Reshaping a nanobody interface against Legionella VirK

The target is the VirK protein from Legionella: MKKTVLSLMAAAAFSVQAAELASFPEVADAVSHGQVLSFVWSVKNCVSEMPLPDVTTSIQPNAIMLIAGQLVTASDRHFTLNDPFLPGTPAFGYSKFELTADGKAALKITLMRAADYSKVKEYSIQCHLGNGLNIFTAG

The starting binder is a nanobody of 115 residues: QVQLQESGGGLVQAGGSLRLSCAVSGITINDYFMYWYRQAPGKQRELVAIILKKDRTIYADSAKGRFTISRDNTKNTVYLQMDNLKPEDTAVYYCNASRVGGDYWGQGTQVTVSS

Residues are numbered sequentially along each chain, not by an antibody scheme. The site on VirK combines strand residues (K104, A106, K108 and S124 to L129) with loops (K44 to E49, D102, G130 and N131). The nanobody approaches it with all three CDR loops and framework residue Y37.

All structures and binding changes here are computed, and none is confirmed by measurement. Each variant makes one or two swaps in the binder and is compared with the reference, the best design so far.

Y32V with F33L, both in CDR1, is predicted to strengthen binding. Position 32 only grazes target V47 either way. Leucine keeps the phenylalanine's contacts with target V47, Q126 and C127 but gives up C46 and H128, while binder R56 and I58 pick up target N45 and N131. A smaller side chain may let the loops settle differently, though this pair cannot assign credit. The variant becomes the reference.

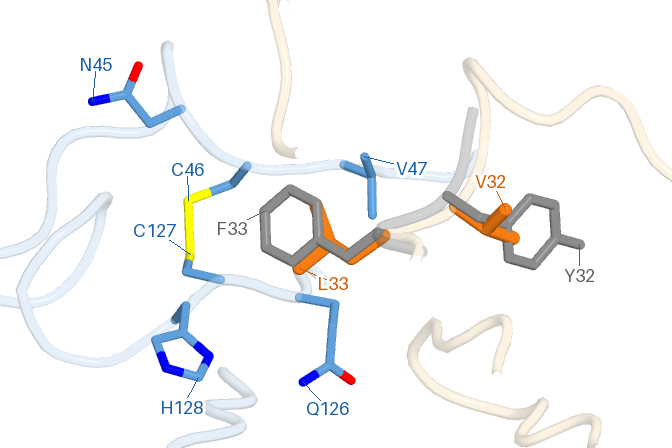
F33L and Y32V near target V47, Q126, C127 and H128, with old side chains in gray, new ones in orange and target residues in blue. The close-ups each come from a single predicted structure, whose polar contacts are dashed; the text follows the consensus of the predictions, so the two can differ.

For L33I with D103T, the predicted outcome is a large loss, with no reliable bound pose. In the reference, CDR3's D103 forms a salt bridge with target K104, which neutral threonine cannot reproduce. That is a plausible cause, but isoleucine also moves a branch closer to the backbone at 33.

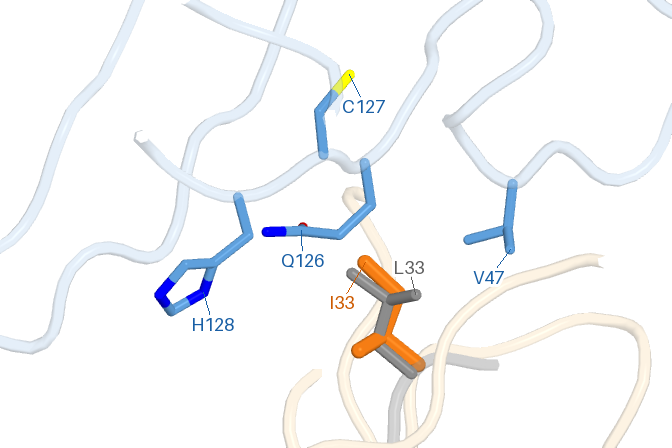
L33I beside target V47, Q126, C127 and H128.

Following S98L and R99E in CDR3, predicted binding is greatly reduced, and again no convincing pose emerges. S98 sits against target K104, while R99 brushes target E49 and Q126. Leucine may crowd a polar spot, and glutamate may be repelled by E49.

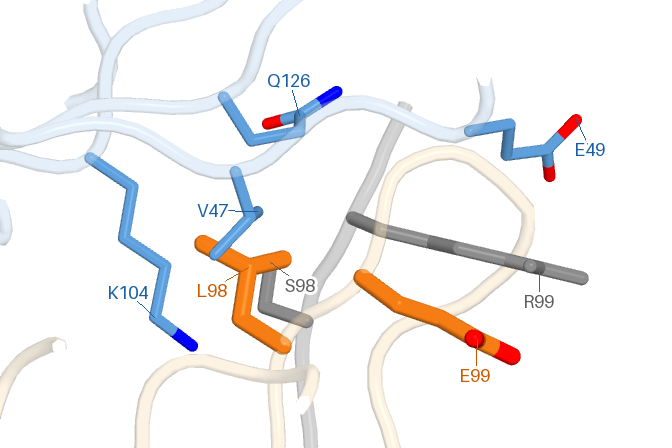
S98L and R99E with target E49, K104 and Q126.

Predicted affinity after V100I is much lower. Isoleucine keeps this CDR3 position's backbone hydrogen bond to target Q126 and its packing on A106, S124 and I125. However, it stops packing on Q126, and binder Y37 no longer rests against target D102. So large a cost for one extra carbon suggests a tight fit against the strands.

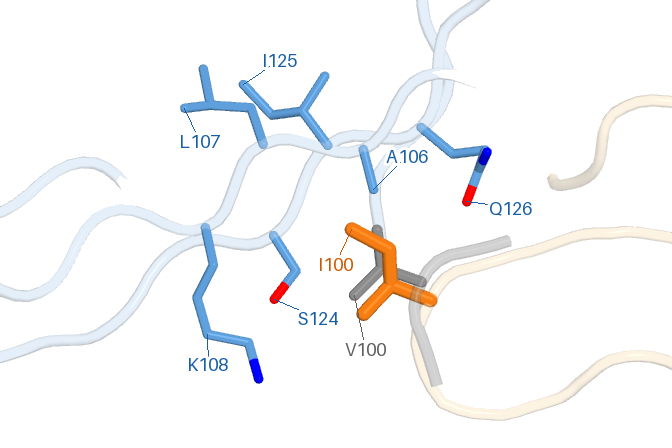
V100I against target A106, S124, I125 and Q126.

I58K in CDR2 strengthens modelled binding. Isoleucine packs on target N131, whereas lysine only skims L129, G130 and N131. New hydrogen bonds appear elsewhere, from binder Y37 to target K104, binder S98 to target Q126, and binder K53 to the backbone of target C46. Lysine probably suits this polar edge better, with a benefit that may be indirect. This variant is the new reference.

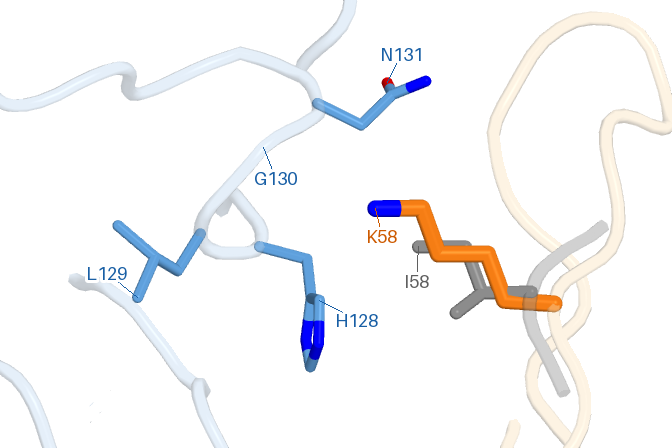
I58K beside target L129, G130 and N131.

The computed outcome of L33Q with R56Q is a loss. Q33 retains the leucine's contacts and adds a hydrogen bond to the backbone of target Q126. In CDR2, Q56 replaces a glancing contact with a hydrogen bond to target N131. The contacts do not explain the loss, although polar groups must shed water to bind, so new hydrogen bonds need not be a net gain.

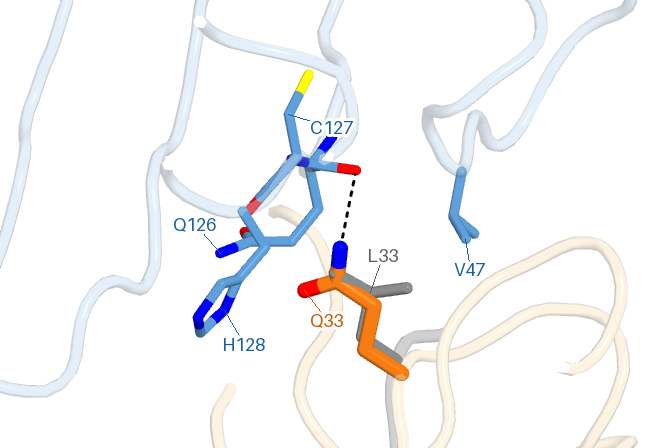
L33Q beside target V47, Q126 and C127.

Following D31K and Y35N in CDR1, predicted binding is sharply reduced. K31 reaches target E49, a seemingly good charge match. But Y35 lies against target K104 and H128 and hydrogen bonds to the histidine, while the shorter asparagine merely grazes K104. Losing the ring is the likelier cause, though it is not tested alone.

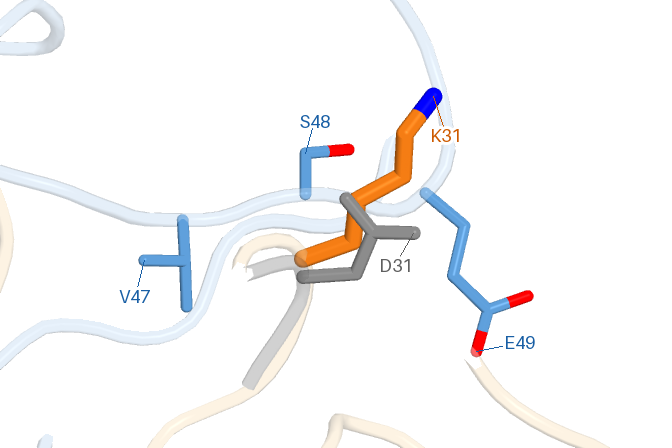
D31K near target V47, S48 and E49.

Expected affinity after R56G with S98I is far lower. Glycine gives up the arginine's light contacts with target N45 and N131. I98 packs on target K104 and Q126 but cannot make the serine's hydrogen bond to Q126, and binder V100 loses its backbone bond to that same residue. Bulk at 98 may push CDR3 off the strand, while glycine may loosen CDR2.

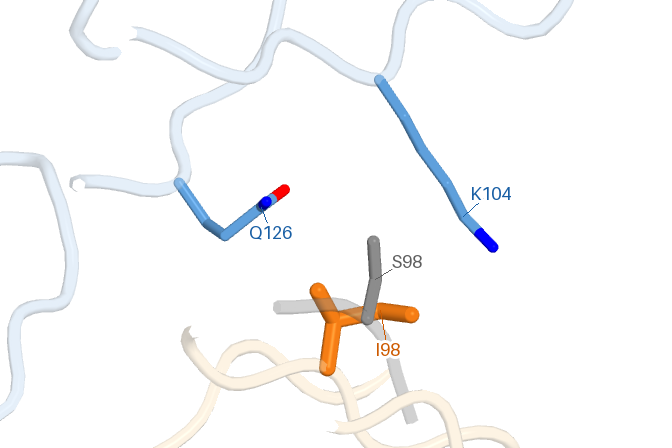
S98I with target K104 and Q126.

D31S leaves predicted binding essentially unchanged. Aspartate brushes target V47 and S48, while serine settles against E49. Binder K53 gains a hydrogen bond to the backbone of target K44, but binder Y37 loses its bond to target K104. Position 31 appears peripheral, and the reference stays as it is.

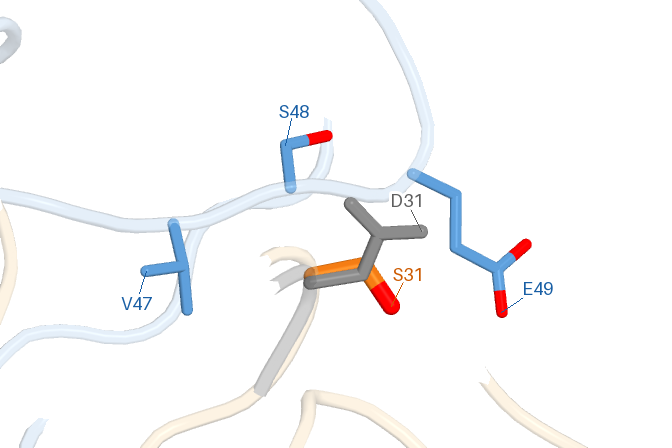
D31S near target V47, S48 and E49.

For L33I with R56L, the modelled outcome is a loss. I33 touches the same target residues as leucine, and L56 packs on target N45, but the hydrogen bonds from binder Y37 to target K104 and binder S98 to target Q126 disappear. Either swap could be responsible. Since a pose survives with I33 here, D103T becomes the stronger suspect in the earlier collapse.

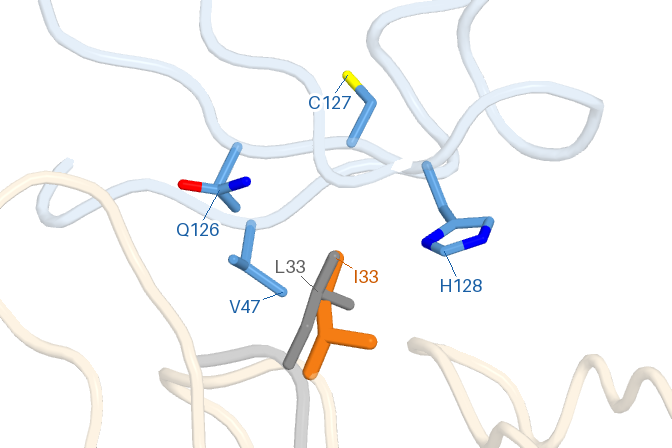
L33I against target V47, Q126 and C127.

Following L33F, predicted binding is reduced. The ring regains target C46 and H128, yet binder S98 loses its hydrogen bond to target Q126. This single swap shows leucine is preferred in this setting despite touching less of the target, perhaps because the ring nudges its neighbors out of place.

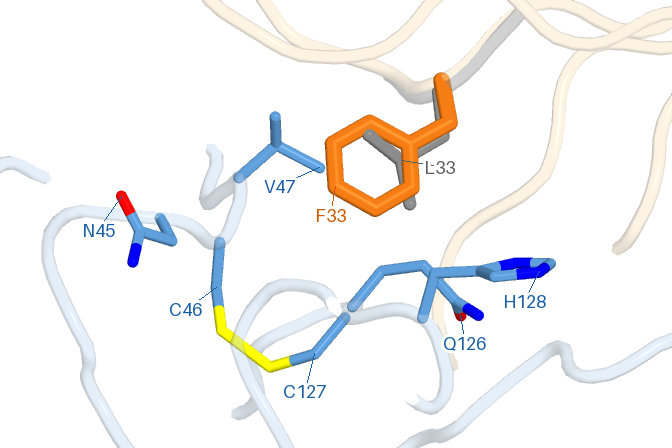
L33F among target C46, V47, Q126, C127 and H128.

Predicted affinity after Y35R with L52S falls steeply, and no dependable pose is found. Arginine replaces the ring lying on target K104 and H128, potentially bringing like charges together. In CDR2, serine removes the leucine that rests on target N131. Both changes could undermine the interface.

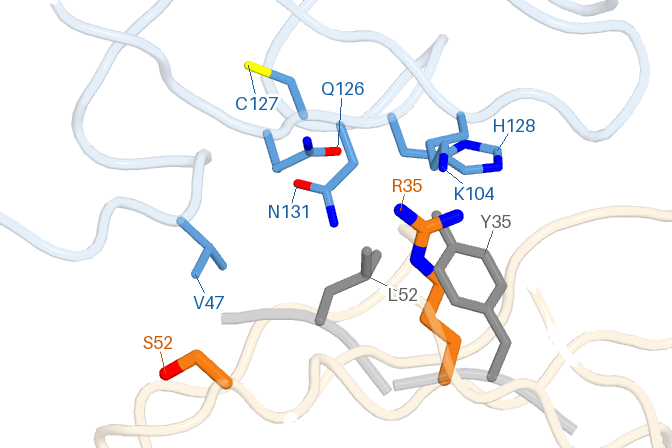
Y35R and L52S with target K104, H128 and N131.

D31E with K53Y greatly weakens computed binding. E31 stays at the margin, close to acidic target E49. Y53 packs on target C46 and V47 but lacks the lysine's hydrogen bond to the C46 backbone, and binder Y37 loses its packing on target D102 and K104. A rigid ring may fit this loop less well than flexible lysine, though the glutamate may contribute.

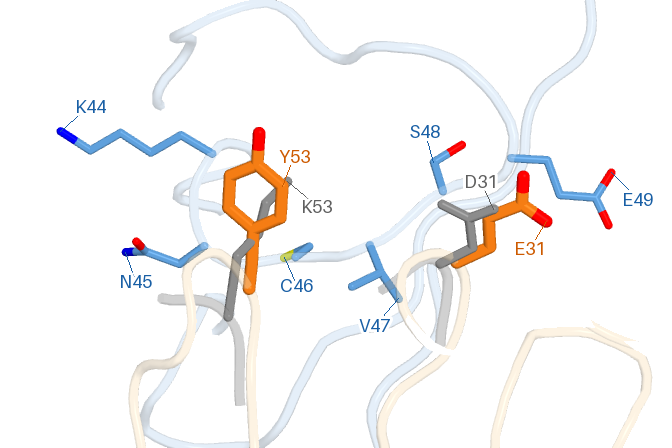
K53Y and D31E along the target loop from K44 to E49.

The predicted outcome of D31S with V32Y is an improvement. Both positions only graze target V47, so their own contacts explain little. Elsewhere, binder R99 now packs on target V47 and S48, and binder K58 hydrogen bonds to the backbone of target L129, although binder Y37 and S98 lose their bonds to target K104 and Q126. D31S alone is neutral, so the restored tyrosine probably matters, perhaps by shaping CDR1 together with serine. Both swaps enter the reference.

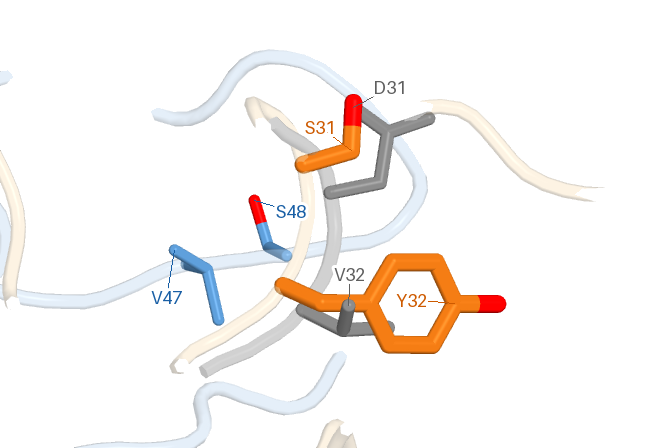
D31S and V32Y near target V47 and S48.

Following Y32R and L52F, modelled binding is reduced. R32 forms a salt bridge with target E49, and F52 adds target H128 to the leucine's contact with N131. Meanwhile, binder R99 leaves target V47 and S48, and binder K53 stops packing on target N45. The new contacts may come at the expense of the hold on that loop.

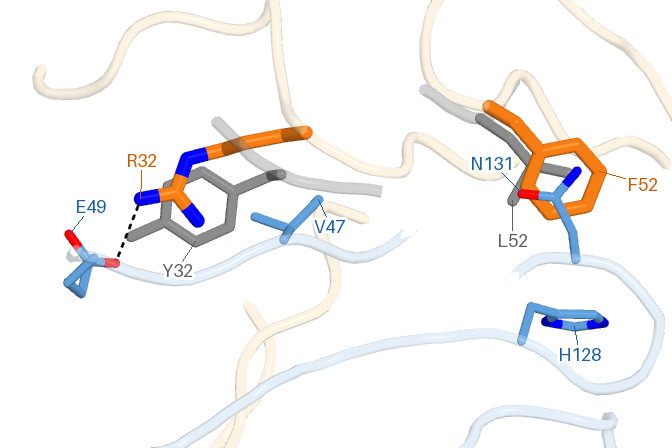
L52F and Y32R with target V47, E49, H128 and N131.

Expected affinity after S98L with V100E is far lower. L98 packs on target K104 and Q126. Position 100 loses target A106, K108 and the backbone bond to Q126, and its glutamate lies by target S48, close to the like charge of E49. A new salt bridge from binder R99 to target E49 does not compensate. Losing the valine anchor is a likely cause, though bulk at 98 is also suspect.

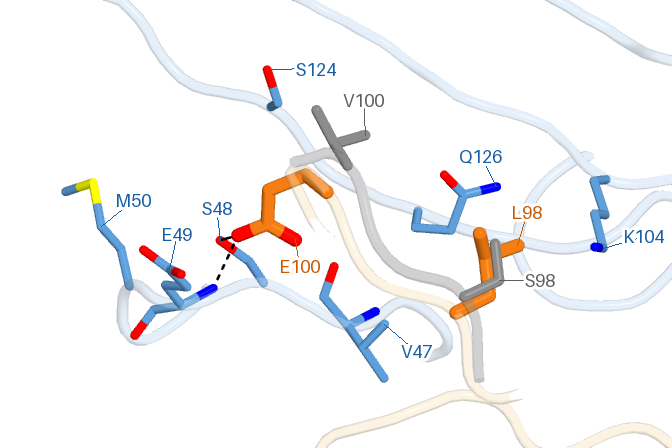
V100E and S98L with target S48, E49, K104, S124 and Q126.

The best design carries D31S, F33L and I58K, with position 32 back to tyrosine. It has a confidently modelled interface and is predicted to bind far better than the start.

Its sequence is: QVQLQESGGGLVQAGGSLRLSCAVSGITINSYLMYWYRQAPGKQRELVAIILKKDRTKYADSAKGRFTISRDNTKNTVYLQMDNLKPEDTAVYYCNASRVGGDYWGQGTQVTVSS

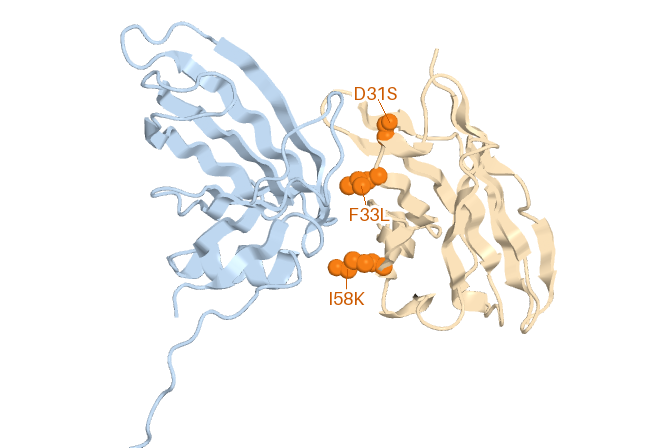
The final complex, with the target in pale blue, the binder in pale orange and side chains that differ from the start as orange spheres.

Against VirK, the predictions favor a close fit over extra contacts. The clearest preferences, from single swaps, are valine at 100 against the strands, leucine at 33 on target V47, Q126 and C127, and lysine over isoleucine at 58 beside target L129 to N131.

Paired swaps suggest keeping binder Y35 on target K104 and H128, D103 paired with target K104, and a small polar residue at 98. They also support binder K53 and R99 along the target's N45 to E49 loop, L52 on target N131, and S31 with Y32 at the rim. Binder Y37 and N96 are never swapped, but they hydrogen bond to target D102 and K104 in both the first and the best design.

The predictions argue against added bulk at 33, 98 or 100, new acidic side chains near target E49, and any new hydrogen bond or salt bridge that displaces the existing anchors.